Designing a minibinder against ribosomal protein uL1

The target is large ribosomal subunit protein uL1 from Streptococcus equi subsp. zooepidemicus.

Target sequence: MAKKSKQMRAALEKVDSTKAYSVEEAVTLAKETNFAKFDASVEVAYNLNIDVRKADQQIRGAMVLPNGTGKTQRVLVFARGAKAEEAKAAGADFVGEDDLVAKINGGWLDFDVVIATPDMMAIVGRLGRVLGPRNLMPNPKTGTVTMDVAKAVEESKGGKITYRADKAGNVQAIIGKVSFDADKLVENFKAFHEVMVKAKPATAKGTYMTNVSITTTQGVGIKVDPSSF

Starting binder: EDDYEYRLIEVDVNNPEEVDNLPPGEFDVYAVDEDGEIVEHDEYNFEDLSREEVRKALRKVVEEFKAKIKPSDKLHIQFQRRR

This is the structural model for those sequences.
């Protein structure tokens, strides 16, 4: 009893832990039970019945949320020449080459997204041990290794999220901020849910989505009925 | 952290010896043309293979790409291993 805050206890009383709520109810309840004093992120979680060790059951990708994430993304681009100018014009926060490598190796990590042209990957690869664990290494699958740096910057600023199933088959994603109108969060959640449905591996057997939930930063977890989308 | 390993190599499709040194893990294999565009890309999870099985599988992947790409295209392999 003494370990839970008054705010957490009050929030938990509003949520029936045995009930799976409709997507609309769950979003509304997540906003109502949020007690953080800042504009908390809204996160969704999927427990998927897949074997990620099998090549045909991998789940990894990216999408642009219809209403954005509400986050101000700091976008770093490795590019040279005309592509560097293109990235700057598209609104990249940092653009460079070896100078950025030196800063990052010195402990500077004040960015949220890393994009690179393929020719820059030779020097970006040297950062694998720094960027890899933070899920910041550019990759063709997520659209962060590309010649079209303007599009990549615009998407990242416009609400692109990336997702990947962990070893247990779990996927988490940010779908917005608690300050978003509920209908915007519902639209984002439904869009991501559609992506998760379409990502189902053909070889996966049994019930694919074993749990779907929504929460806010520091908030309570709320079960969502997968059939309510 | 100590459990994360990343490598990026450029592979000569006619002399692909360097792939023999890659351990089990996750791979992204992609080809880049003279203009810098990605023209072919596949991903592979070989975490559950032995080193010898990975070596054979990657050699086969390189041969498959060699058949699909131009001699002027460059083949890259990203390798990563995580827990």
């Amino acid at each position: 009893m003494a370990k839970k805050s008054k705010q957490m206890r009050a929030a938990l009383e509003k949520v029936d832990s045995t009930k799976a709520y409709s997507v609309e109810e769950a979003v509304t309840l997540a906003k109502e039970t949020n007690f953080a004093k800042f504009d908390a992120s809204v996160e969704v979680a999927y427990n998927l019945n897949i074997d990620v060790r099998k090549a045909d059951q991998q789940i990894r990708g990216a999408m642009v949320l219809p209403n954005g994430t509400g986050k101000t993304q700091r976008v770093l681009v490795f590019a040279r020449g005309a592509k560097a100018e293109e990235a700057k014009a598209a609104g990249a926060d940092f653009v460079g080459e070896d100078d950025l490598v030196a800063k990052i190796n010195g402990g500077w990590l004040d960015f949220d997204v890393v994009i690179a042209t393929p020719d820059m990957m030779a020097i970006v690869g040297r950062l694998g041990r720094v960027l890899g664990p933070r899920n910041l290494m550019p990759n063709p699958k997520t659209g962060t290794v590309t010649m079209d740096v303007a599009k990549a910057v615009e998407e990242s600023k416009g609400g692109k999220i990336t997702y990947r199933a962990d070893k247990a088959g779990n996927v988490q994603a940010i779908i917005g901020k608690v300050s978003f109108d509920a209908d915007k969060l519902v639209e984002n959640f439904k869009a991501f849910h559609e992506v998760m449905v379409k990502a189902k591996p053909a070889t996966a057997k049994g019930t694919y989505m074993t749990n779907v939930s929504i929460t806010t930063t520091q908030g309570v977890g709320i079960k969502v009925d997968p059939s309510s989308f | 952290e100590d459990d994360y390993e990343y490598r990026l190599i450029e592979v000569d499709v006619n002399n692909p010896e360097e792939v023999d040194n890659l351990p089990p893990g996750e791979f992204d294999v992609y080809a880049v043309d003279e203009d810098g565009e990605i023209v072919e890309h596949d991903e592979y999870n070989f975490e559950d293979l032995s080193r010898e099985e990975v070596r054979k599988a990657l050699r086969k992947v390189v041969e498959e790409f060699k058949a699909k790409i131009k001699p002027s295209d460059k083949l890259h392999i990203q390798f990563q291993r995580r827990r």

All structures and outcomes here are computed predictions, not measurements.

1. The first variant makes Y4F and H41D in the starting binder. Y4, on strand 1, rests against target G132 and P133; H41, on strand 3, against target P140 and K141. Is binding increased, decreased or unchanged? Prediction: increased, making this the best design so far. F4 keeps both partners, suggesting the hydroxyl is dispensable, while D41 keeps only P140. Either change could be responsible.

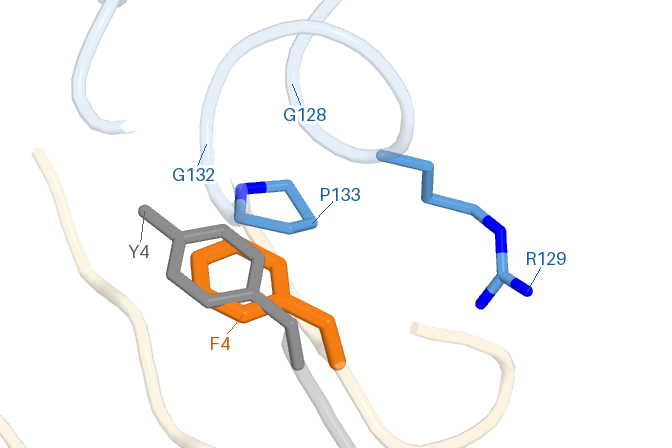
Y4F near target G132 and P133, with the old side chain gray, the new one orange and target residues blue. Here and below, any dashes link polar atoms that lie close in one sampled model; the discussion ignores those that don't recur across predictions.

2. Building on that design, what is the binding outcome of D48L, which replaces a loop aspartate salt-bridged to target R53? Prediction: a reduction, so D48 stays. Leucine finds no lasting partner, and losing hold of R53 probably outweighs a new contact between binder Y30 and target V145.

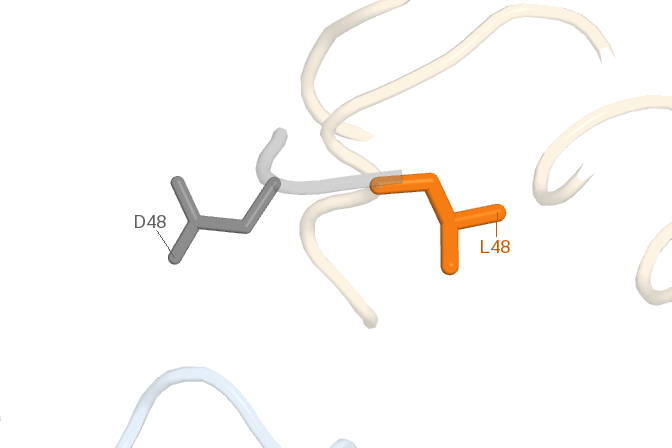
D48L, with the old binder overlaid on the new pose and no target residue near enough to draw.

3. Binder L8, on strand 1, lies against target M121. Does binding survive L8F intact? Prediction: yes, and it improves, so F8 is carried forward. The ring reaches target A122 as well as M121, probably covering this nonpolar stretch of helix more fully. Elsewhere, binder D41 forms a salt bridge with target K141, and binder Y30 and H76 meet target V145 and P118, respectively.

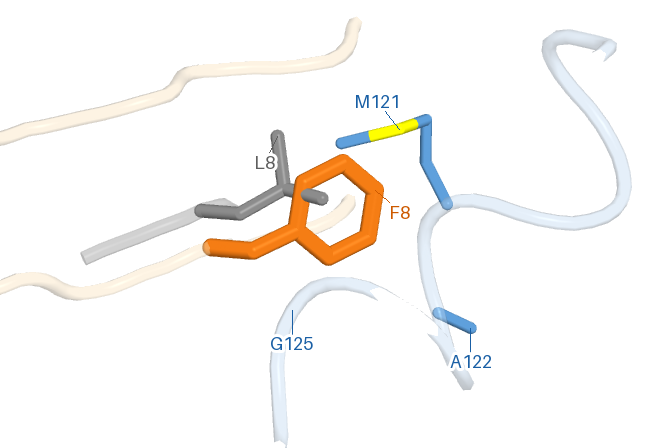
L8F beside target M121, A122 and G125.

4. Binder Y6, on strand 1, covers target G125, G128 and M137, while loop residue I38 touches target P118, P140 and V145. Do Y6F and I38V raise binding, lower it or leave it alone? Prediction: about unchanged, and neither is kept. F6 retains its partners, whereas V38 reaches only P140. The hydroxyl and isoleucine's extra reach both appear expendable.

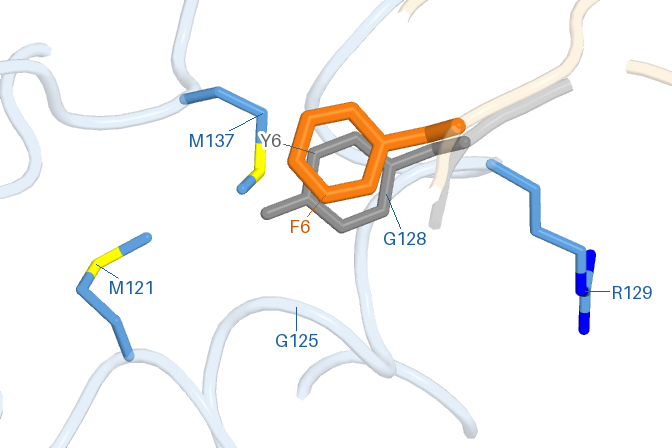
Y6F among target G125, G128 and M137.

5. What happens to binding with Y6L alone, which removes the ring lying over target G125, G128 and M137? Prediction: a reduction, so Y6 remains. Leucine holds G128 and M137 but loses G125. Glycines leave a helix's backbone exposed, and a flat ring probably covers that surface better than a branched side chain.

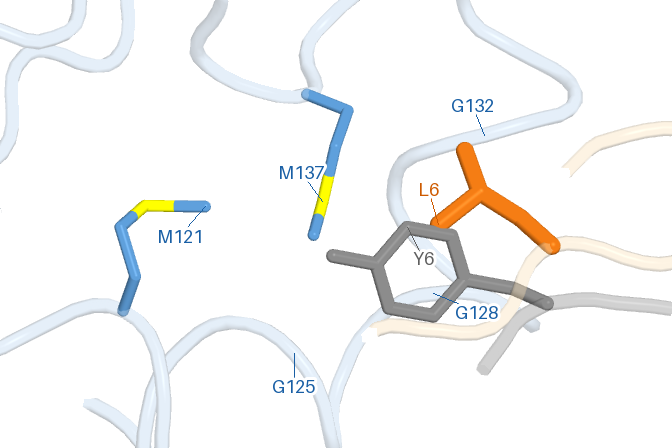
Y6L with target G125, G128 and M137.

6. Binder Y30, on strand 2, contacts target P140 and V145, and N45, on strand 3, grazes target Q58. Does binding withstand Y30W with N45F? Prediction: yes, essentially intact; neither is adopted. W30 adds target M121, F45 settles against Q58, and binder R82 hydrogen-bonds to target N135. Extra contacts need not mean stronger predicted binding.

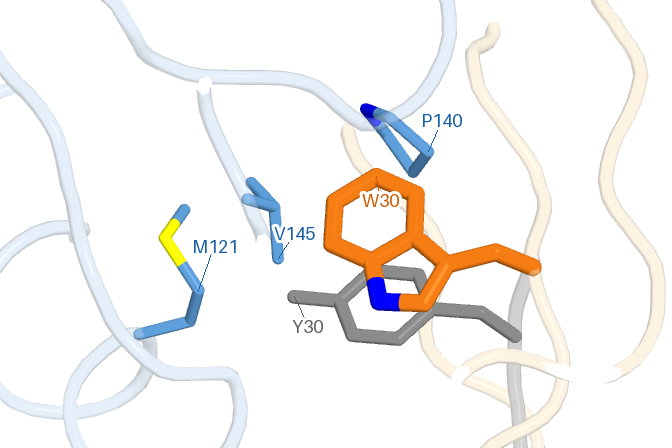
Y30W near target M121, P140 and V145.

7. Now pair Y6W, at the ring over target G125, G128 and M137, with N45F, at the fringe of target Q58. Is binding stronger, weaker or the same? Prediction: about the same, and the best design so far stands. W6 adds target M121, and F45 meets target A55 and Q58. In this setting, position 6 seems to have room for a larger ring.

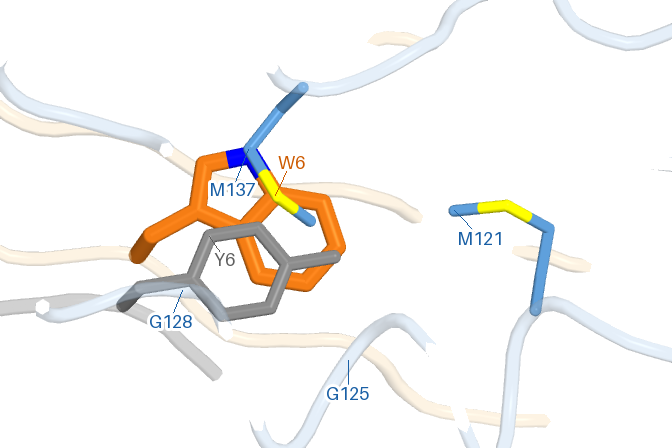
Y6W beside target M121, G125, G128 and M137.

8. Binder F4 sits on target G132 and P133, and H76, on strand 4, touches target P118. What do F4H and H76F do to binding? Prediction: a large reduction, and both are discarded. H4 keeps the same neighbours, F76 has no stable contact, and binder D28 gains a hydrogen bond to target N139. Polar histidine may suit the glycine–proline surface poorly, or losing P118 may matter; this pair cannot separate the two.

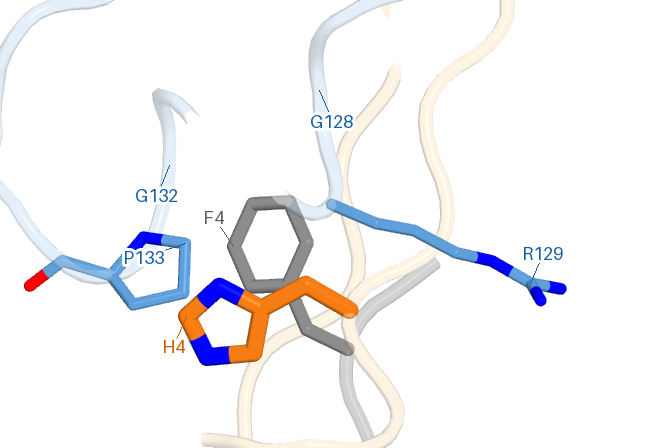
F4H near target G128, R129, G132 and P133.

9. I38V shortens the side chain touching target P118, P140 and V145, while D41F replaces the salt-bridge partner of target K141. Does binding come through intact? Prediction: yes, roughly intact, though neither is retained. V38 again reaches only P140, and F41 lies against P140 and K141. Nonpolar packing may make up for the lost charge pair.

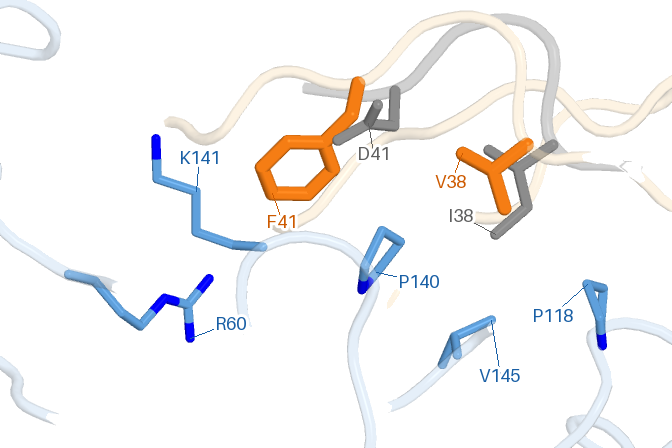
I38V and D41F with target P118, P140, K141 and V145.

10. On strand 2, binder E26 and D28 form salt bridges with target R164 and R60, respectively. Do E26D and D28E increase binding, decrease it or leave it unchanged? Prediction: about unchanged, so the originals stay. D26 only brushes target Q58 and R164. E28 instead meets target N139 and P140 and hydrogen-bonds to the backbone of K141, perhaps offsetting the lost bridges.

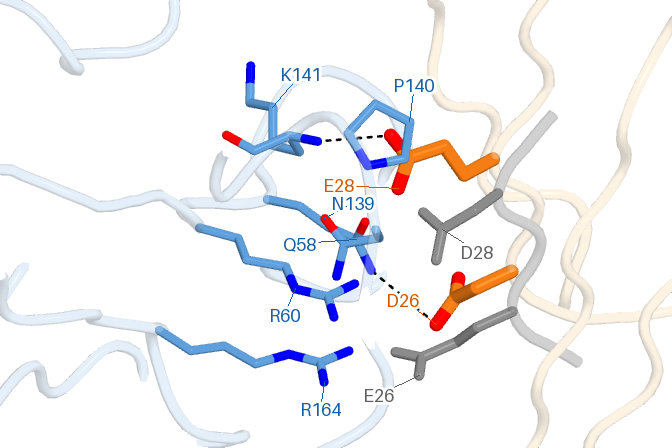
E26D and D28E among target R60, N139, K141 and R164.

11. F4W enlarges the ring on target G132 and P133, and I38Y puts a ring where isoleucine meets target P118, P140 and V145. What is the binding outcome? Prediction: a large reduction; neither goes forward. W4 loses G132. Y38 keeps its partners, but binder Y30 loses V145, while binder D28 and Q78 gain hydrogen bonds to target N139. Extra bulk at either site may disturb the fit.

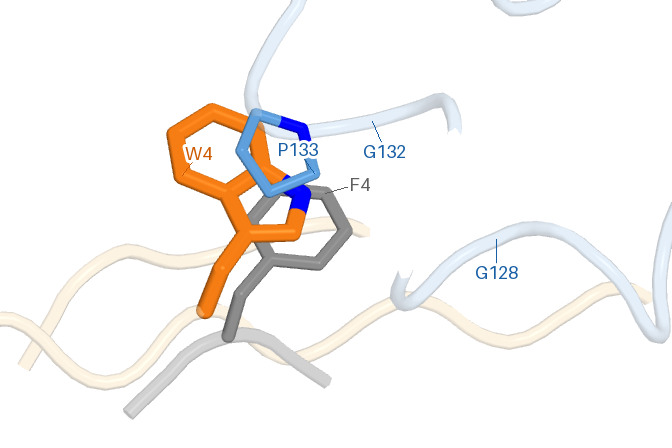
F4W beside target G128, G132 and P133.

12. On strand 3, binder D42 skims target K141, while E43 touches that lysine and forms a salt bridge with target R60. Does binding survive D42G and E43Y intact? Prediction: yes, and it improves; both join the best design so far. G42 remains marginal, and Y43 lies against R60. Binder D28, D41 and Y44 gain packing with target N139, K141 and A55, respectively. An aromatic ring suits arginine's flat, charged group, but glycine may also let the strand adjust, so neither earns sole credit.

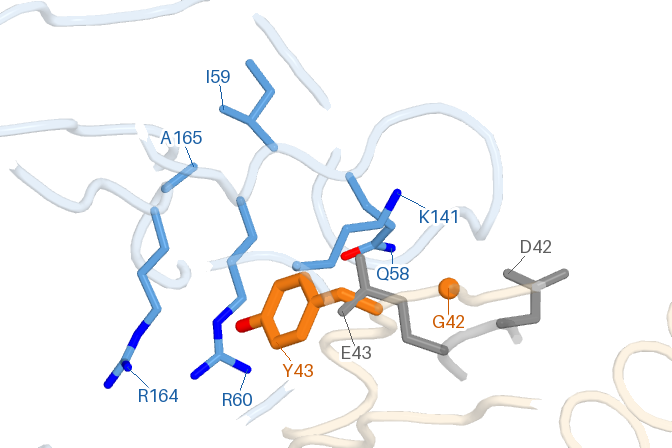
D42G and E43Y near target Q58, R60 and K141.

13. Binder D2, in a loop, grazes target R129, and Y6 still covers target G125, G128 and M137. With D2E and Y6W, does binding rise, fall or hold? Prediction: it falls, and both are dropped. E2 has no settled contact, and W6 keeps the tyrosine's partners. Binder Y43 gains target Q58, but the packing just acquired by D28, D41 and Y44 disappears. Since variant 7 tolerates Y6W, the cause may be D2E or tryptophan's different surroundings.

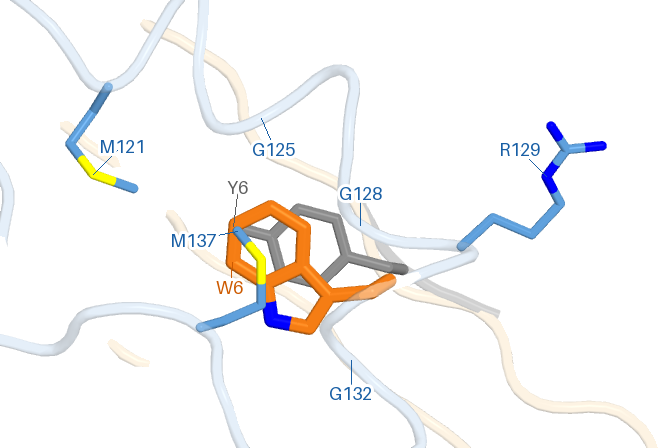
Y6W with target G125, G128, R129 and M137.

14. Binder loop residues E37 and D48 now rest against target M147 and R53, respectively. How does binding respond to E37R and D48M? Prediction: no meaningful shift, and neither is kept. Both contacts persist, R37 nears the like charge of target K83, and binder Y43 gains target K141. Alongside D48L, this suggests that reaching R53 matters more than carrying a negative charge.

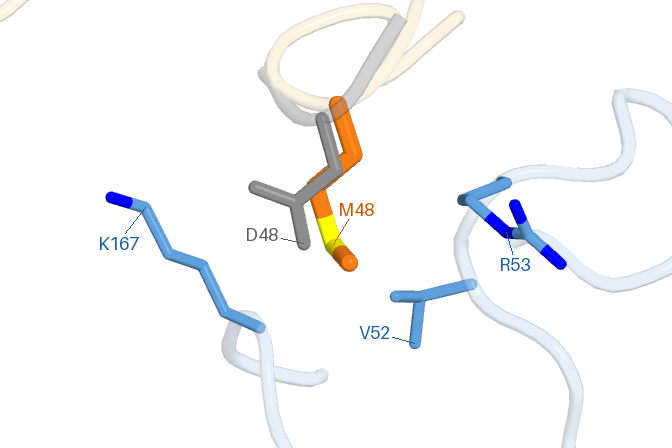
D48M near target V52, R53 and K167.

15. Binder Y30 lies on target P140 and V145, and N45 now makes a backbone hydrogen bond with target Q58. Does binding hold up under Y30I and N45Q? Prediction: no, it weakens greatly, so both are rejected. Q45 touches target V52 and Q58 and hydrogen-bonds to Q58 and the A165 backbone; binder Y43 also reaches Q58. However, I30 loses V145, and binder D28, I38 and D41 lose packing with target N139, P140 and K141, respectively. The ring at position 30 may support this whole patch, though Q45 could also pull it out of place.

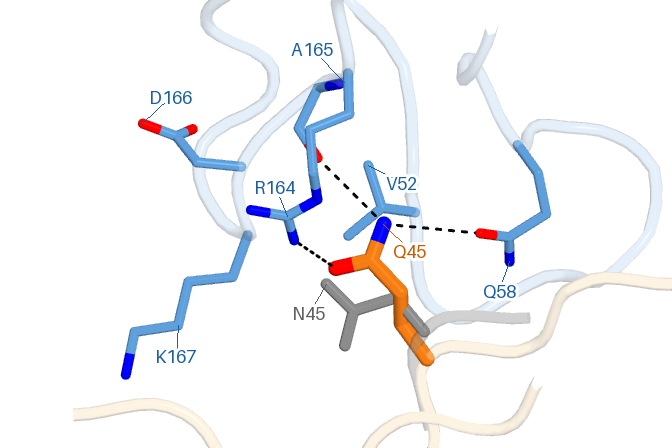
N45Q among target V52, Q58 and A165.

16. D35N neutralizes a loop residue in glancing contact with target M147. Is binding increased, decreased or unchanged? Prediction: essentially unchanged, and D35 stays. N35 is just as peripheral, so charge here probably matters little.

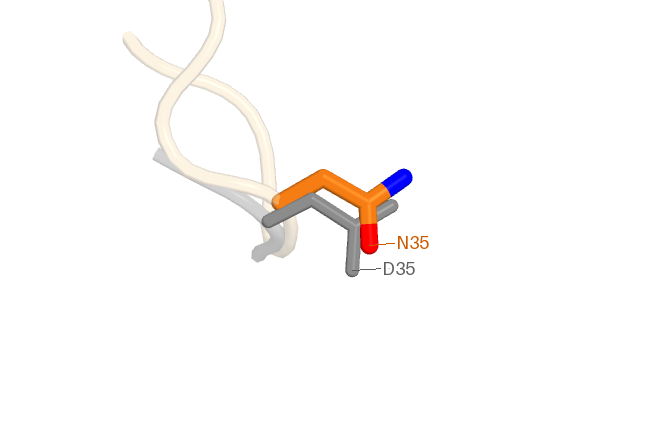
D35N, with no target residue close enough to show.

The overall best is variant 12, which carries Y4F, L8F, H41D, D42G and E43Y. It is predicted to bind far better than the starting design, and its interface is modelled with confidence.

Final binder: EDDFEYRFIEVDVNNPEEVDNLPPGEFDVYAVDEDGEIVEDGYYNFEDLSREEVRKALRKVVEEFKAKIKPSDKLHIQFQRRR

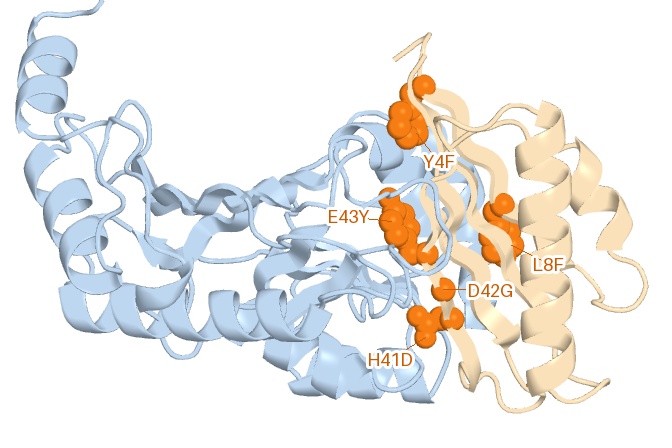
The final complex, with the target pale blue, the binder pale orange and side chains that differ from the start as orange spheres.

So what does this target want from a binder? The predictions favor aromatic rings along strand 1, laid against the target's helices: F4 on G132 and P133, tyrosine or phenylalanine at position 6 over G125, G128 and M137, and F8 on M121 and A122. Single changes support the rings at positions 6 and 8, whereas the case for F4 rests on pairs.

Across the rest of the binder, they favor a ring at position 30 and a modest nonpolar side chain at 38 around target P140, Y43 against target R60 in company with binder G42, and a side chain at 48 that reaches target R53. Several salt bridges appear replaceable when other contacts take over.

The predictions argue against leucine at binder position 6 or 48, against D2E with Y6W, and most strongly against F4H with H76F, F4W with I38Y, and Y30I with N45Q.